Interviewer: How does a nanobody grip a helical surface crowded with acidic and basic side chains, with only scattered nonpolar ones? That is the problem at this site on a rubrerythrin diiron-binding domain-containing protein.

The target is: MYGYMTYTVTPAQLLKAMRGEAEARKYYKQLISMAPNEKEADIIEHFYEDETKHLSKFRMLFEMITGKEPELKNIKSPDFGSYVEGIEQALLDELEAYEFYRDIYLSGNNPLVRDIFLEAFTDENEHAAHLNYLYTKEK

The starting nanobody is: QLQLVESGGGLVQAGGSMRLSCAASGFSPDAPMGWHRQAPGKQRELVAKILGGRTTYDDSVKGRFTISRDNTKNTVYLQMNSLKVEDTAVYYCAARALVNLVFRDYWGQGTQVTVSS

Designer: All structures and binding outcomes here are computed estimates, and none has been measured. Numbering runs sequentially along each chain.

Interviewer: Binder Thr55 grazes target Glu38, and binder Leu101 rests on target Ser56, Lys57 and Met60. With Thr55Arg and Leu101Phe, does binding go down?

Designer: No, predicted binding rises sharply, making this variant the reference for further swaps. Arg55 finds no steady partner, while Phe101 covers the same three residues, so the ring is the likelier contributor.

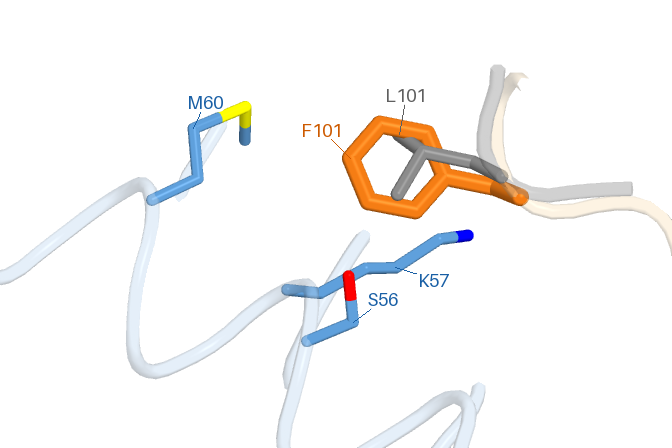
Leu101Phe, with the old side chain gray, the new orange, and target Ser56, Lys57 and Met60 blue. Each close-up shows one of several predicted models, with close polar atoms joined by dashes; the text counts only contacts that most of the models share.

Interviewer: Binder Gly52 brushes target Lys29, and binder Arg96 forms a salt bridge with target Glu49. Do Gly52Asp and Arg96Lys make it stick better?

Designer: No, modelled binding is much worse. Asp52 engages target Lys29 and Tyr48, but Lys96 has no steady contact. The binder shifts and its salt bridges rearrange, apparently at a net cost.

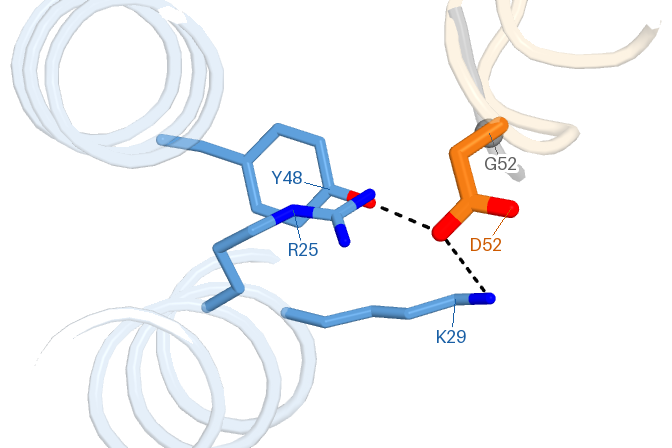
Gly52Asp near target Arg25, Lys29 and Tyr48, with the old binder overlaid on the new pose.

Interviewer: Binder Arg54 pairs with target Glu38 and hydrogen-bonds to the target backbone at Ile32 and Ala35. Binder Leu98 lies against target Thr52 and Lys53. Do Arg54Leu and Leu98Phe strengthen binding?

Designer: No, it is predicted to weaken greatly. Phe98 adds target Ser56, but Leu54 only skims the surface. Losing arginine's charge and hydrogen bonds is a plausible cause.

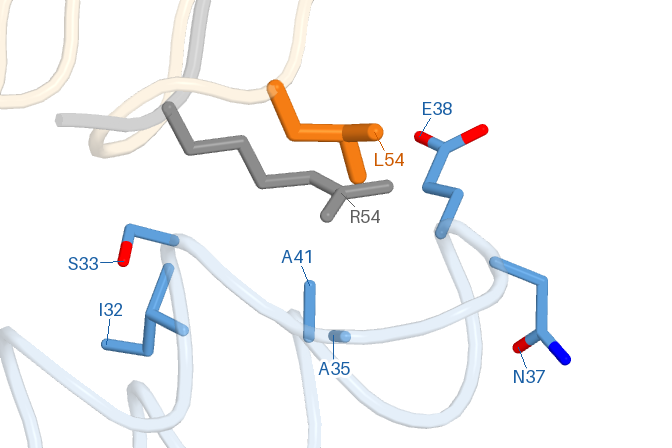
Arg54Leu near target Ile32, Ala35 and Glu38.

Interviewer: Binder Asp30 bridges to target Arg25 and Lys29, and binder Lys49 to target Asp42 and Glu45. Do Asp30Thr and Lys49Ser make a better or worse binder?

Designer: A far worse one in the predictions, with no reliable placement. Both swaps remove complementary charges, so either could be responsible.

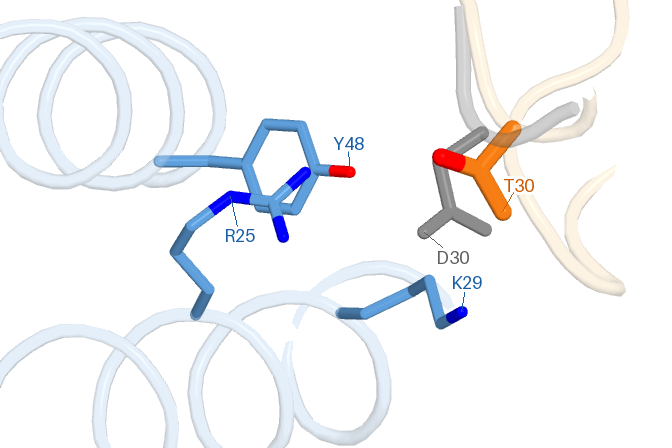
Asp30Thr overlaid on the reference pose, near target Arg25 and Lys29.

Interviewer: Binder Leu51 contacts target Ile32 and Glu45, and binder Gly52 sits by target Lys29. With Leu51Trp and Gly52Glu, does binding go down?

Designer: Yes, computed binding drops. Trp51 adds target Tyr48 and Glu52 pairs with target Lys29, but binder Arg54 stops packing against target Ile32, perhaps through crowding.

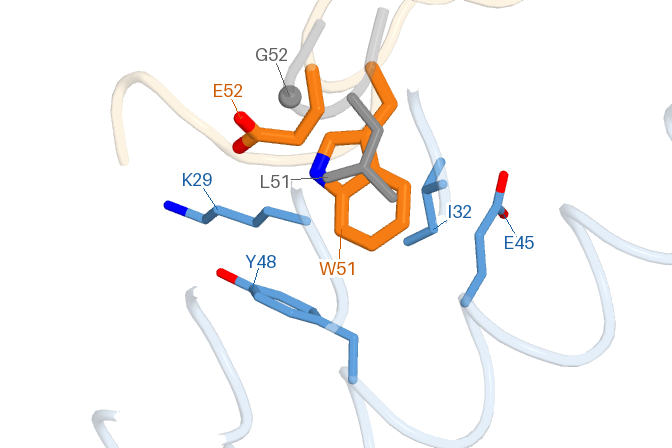
Leu51Trp and Gly52Glu near target Lys29, Ile32, Glu45 and Tyr48.

Interviewer: Binder Phe103 lies against target Glu49 and Thr52. Does Phe103His, together with Leu51Trp, improve the grip?

Designer: No, predicted binding is much worse. Trp51 again reaches target Tyr48, and His103 keeps both neighbors, adding a hydrogen bond to the target's Glu49 backbone. These contacts don't explain the loss.

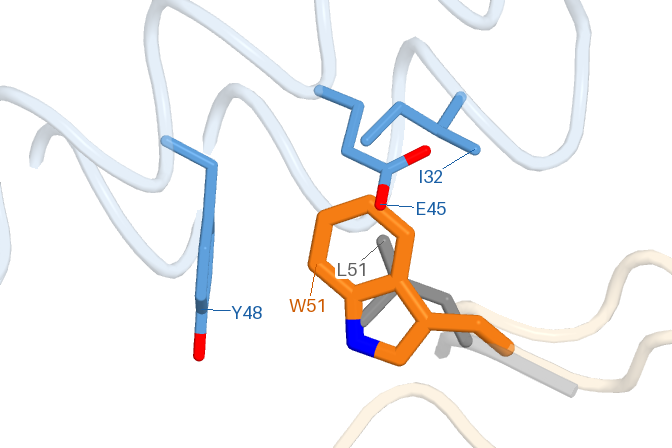
Leu51Trp near target Ile32, Glu45 and Tyr48.

Interviewer: Arg54Ile and Arg96Asn replace the partners of target Glu38 and Glu49. Do they strengthen binding?

Designer: No, expected binding is far weaker, and the pose becomes uncertain. These acidic sites probably need positive partners.

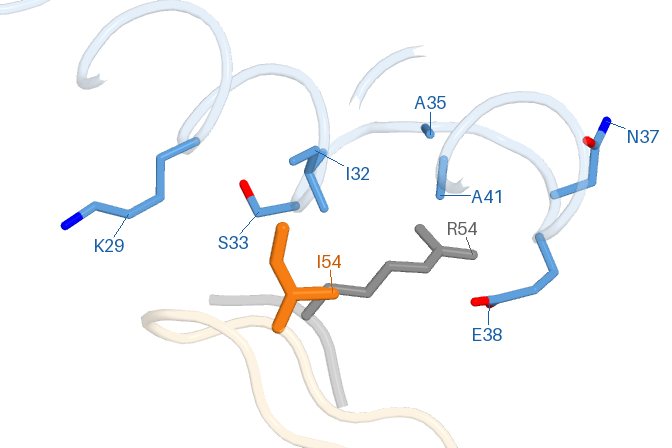
Arg54Ile overlaid on the reference pose, near target Ile32, Ala35 and Glu38.

Interviewer: Is the binder better or worse with Arg96Lys alone, opposite target Glu49?

Designer: Much worse, as modelled. Lys96 hardly reaches that glutamate, the binder shifts, and binder Asp30 loses target Lys29. Charge alone seems insufficient: arginine's length and forked tip likely matter.

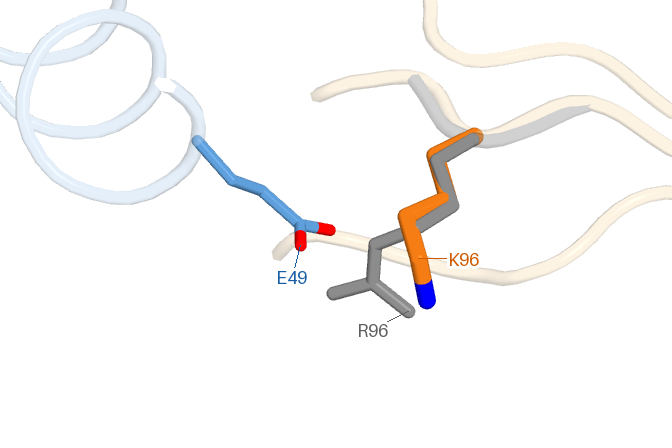
Arg96Lys near target Glu49, with the old binder overlaid on the new pose.

Interviewer: Asp30Val changes the partner of target Arg25 and Lys29. Does binding fall?

Designer: Yes, predicted binding falls steeply, leaving no dependable pose. This single swap suggests that the basic patch needs the carboxylate.

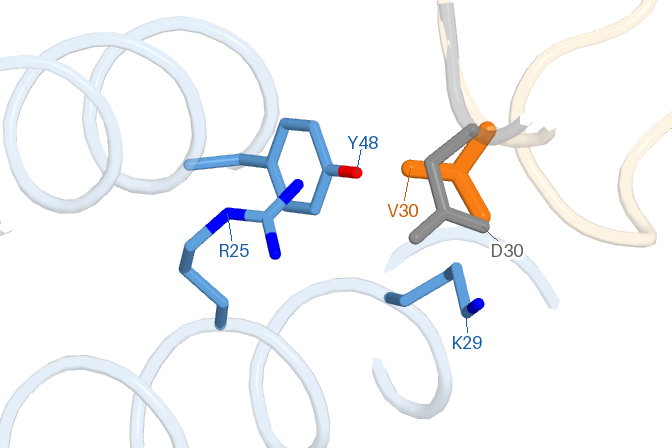
Asp30Val overlaid on the reference pose, near target Arg25 and Lys29.

Interviewer: Does Leu98His, where leucine meets target Thr52 and Lys53, make it stick better?

Designer: No, computed binding is far worse, with no trustworthy placement. Leucine probably suits the carbon-rich parts of those side chains better than polar histidine does.

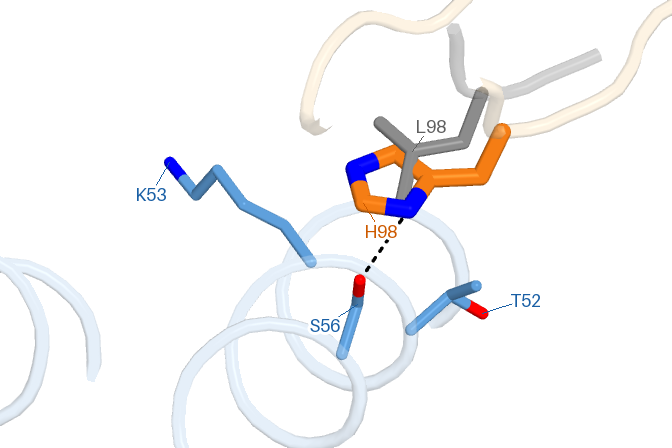
Leu98His near target Thr52, Lys53 and Ser56.

Interviewer: Lys49Arg changes the partner of target Asp42 and Glu45, and Arg54Thr that of target Glu38. Do they strengthen binding?

Designer: No, modelled binding weakens greatly, and the pose is unresolved. Arg49 keeps its charge, so I suspect the loss of Arg54, though this pair can't establish that.

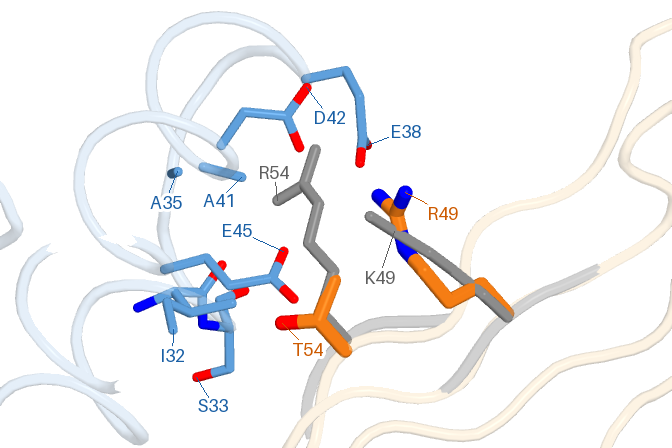
Lys49Arg and Arg54Thr overlaid on the reference pose, near target Glu38, Asp42 and Glu45.

Interviewer: Leu51Phe changes the contact with target Ile32 and Glu45, and Phe103Leu that with target Glu49 and Thr52. Better or worse?

Designer: Worse, by prediction. Phe51 adds target Tyr48, but Leu103 loses target Thr52. The smaller side chain at 103 may cover the helix less well.

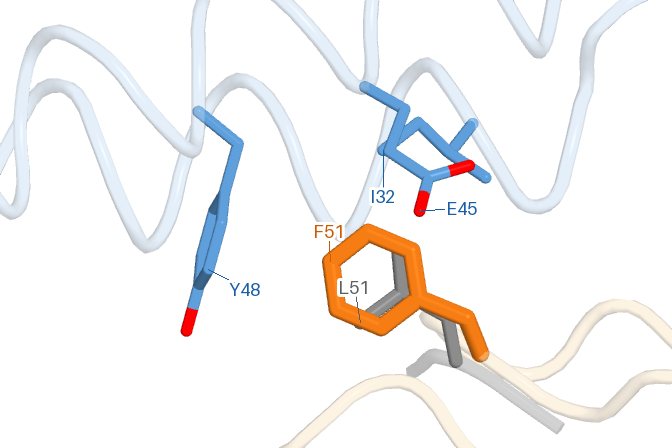
Leu51Phe near target Ile32, Glu45 and Tyr48.

Interviewer: Binder Arg54 holds target Glu38 and nearby backbone, while binder Phe103 covers target Glu49 and Thr52. With Arg54His and Phe103Arg, does binding drop?

Designer: Yes, predicted binding drops heavily, with no credible pose. Shorter reach at 54, loss of the ring at 103, or both could explain it.

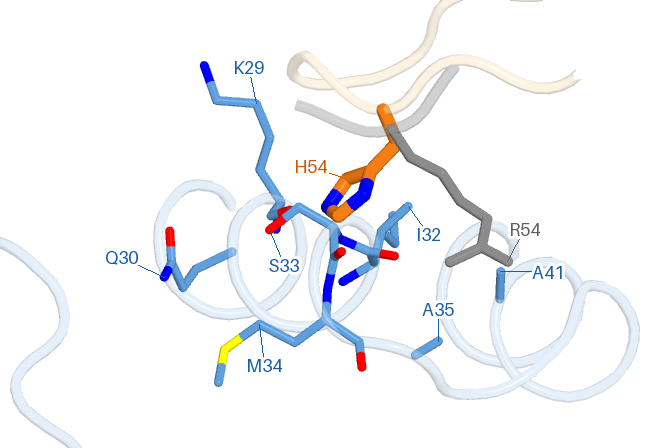
Arg54His overlaid on the reference pose, near target Ile32, Ala35 and Ala41.

Interviewer: Binder Thr56 hydrogen-bonds to target Glu38, and binder Leu51 touches target Ile32 and Glu45. Do Leu51Lys and Thr56Tyr improve the grip?

Designer: No, computed binding is much worse. Lys51 pairs with target Asp42 but leaves Ile32, and Tyr56 touches target Glu38 without the hydrogen bond. Binder Lys49 and Arg54 each lose a salt bridge, probably outweighing the new one.

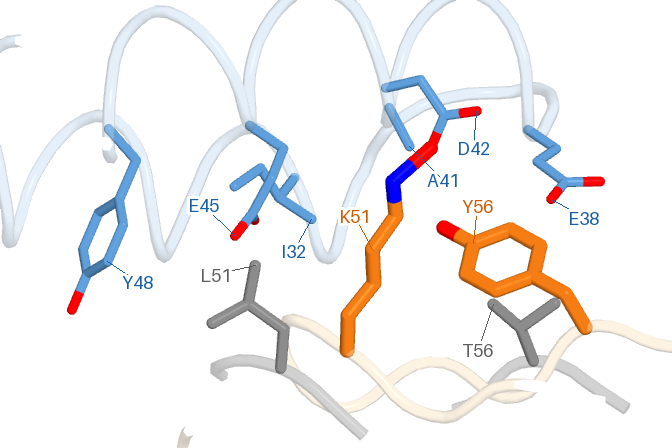
Leu51Lys and Thr56Tyr near target Ile32, Glu38, Asp42 and Glu45.

Interviewer: Does Leu51Phe alone, over target Ile32 and Glu45, strengthen binding?

Designer: Yes, predicted binding strengthens, and this becomes the reference. The ring keeps both contacts and adds target Tyr48, likely extending the nonpolar packing. That points to Phe103Leu as the liability in the earlier pairing.

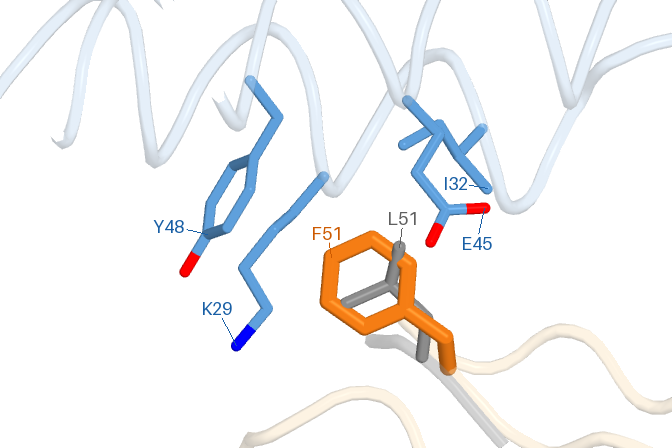
Leu51Phe near target Lys29, Ile32, Glu45 and Tyr48.

Interviewer: Binder Pro32 grazes target Glu45, and binder Thr56 bonds to target Glu38. Do Pro32Ala and Thr56Arg make it better or worse?

Designer: Better, as modelled, and both join the reference. Ala32 remains peripheral, while Arg56 rests against target Glu38 and bridges to target Asp42. The new charge pair may explain the gain, though neither swap is isolated.

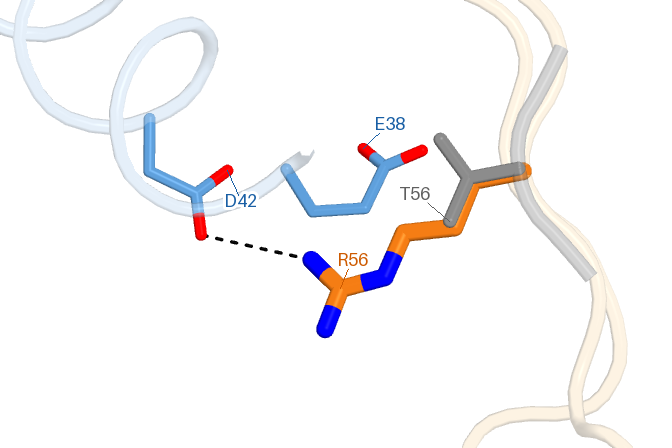
Thr56Arg near target Glu38 and Asp42.

Interviewer: Binder Phe101 covers target Ser56, Lys57 and Met60. With Phe101Leu, does binding go down?

Designer: Yes, computed binding drops. Here leucine retains only target Lys57, suggesting that the broader ring helps span this patch.

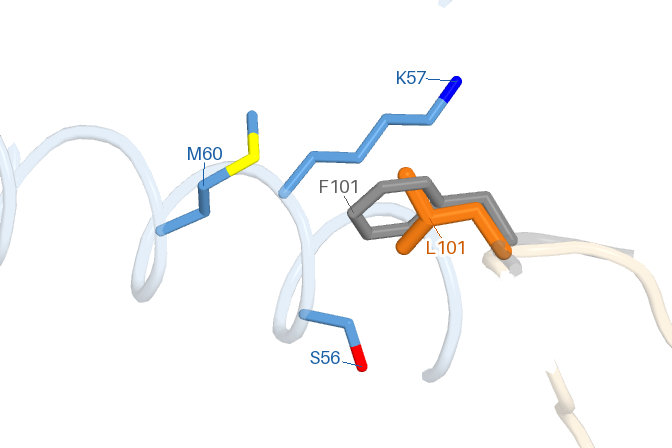
Phe101Leu near target Ser56, Lys57 and Met60.

Interviewer: Binder Phe51 contacts target Ile32, Glu45 and Tyr48. Does Phe51Gly make it stick better?

Designer: No, predicted binding is far worse. Glycine only brushes target Ile32, probably leaving a gap in place of the ring.

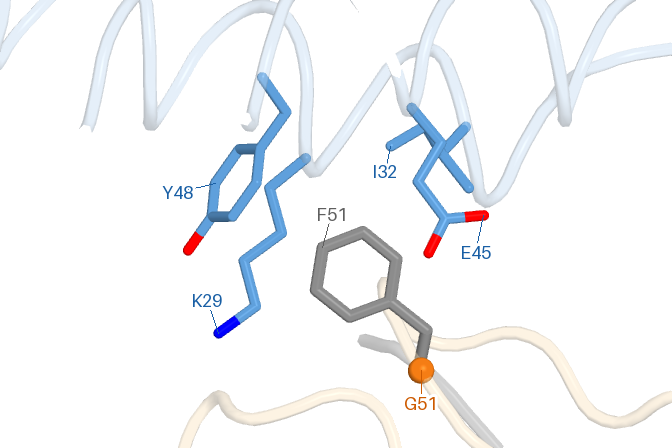
Phe51Gly near target Ile32, Glu45 and Tyr48.

Interviewer: Which variant ranks highest overall?

Designer: The one carrying Pro32Ala, Leu51Phe, Thr55Arg, Thr56Arg and Leu101Phe. Its interface is confidently modelled, and it is predicted to bind far better than the start.

Its sequence is: QLQLVESGGGLVQAGGSMRLSCAASGFSPDAAMGWHRQAPGKQRELVAKIFGGRRRYDDSVKGRFTISRDNTKNTVYLQMNSLKVEDTAVYYCAARALVNFVFRDYWGQGTQVTVSS

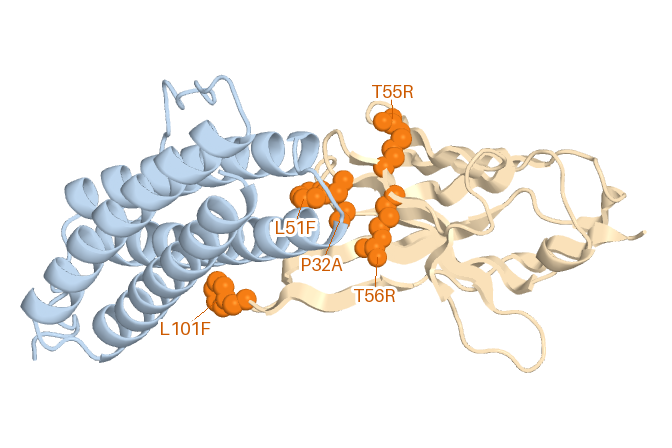
The final complex, with the target pale blue, the binder pale orange and side chains changed from the start as orange spheres.

Interviewer: What does this target want from a binder?

Designer: The predictions favor well-placed charges: binder Asp30 facing target Lys29, and binder Lys49, Arg54, Arg56 and Arg96 facing target Glu45, Glu38, Asp42 and Glu49, respectively. Arg54 also hydrogen-bonds to the target backbone.

They also favor nonpolar packing: phenylalanine at binder 51 against target Ile32 and Tyr48, and binder Leu98, Phe101 and Phe103 along the target helix from Glu49 to Met60. Single swaps support the choices at binder 30, 51, 96, 98 and 101, while the others rest on paired swaps and contacts.

The predictions argue against neutralizing the binder's bridging charges, using lysine at 96, putting histidine at 98 or shrinking the phenylalanines. An added contact can still be a poor trade if it disturbs its neighbors.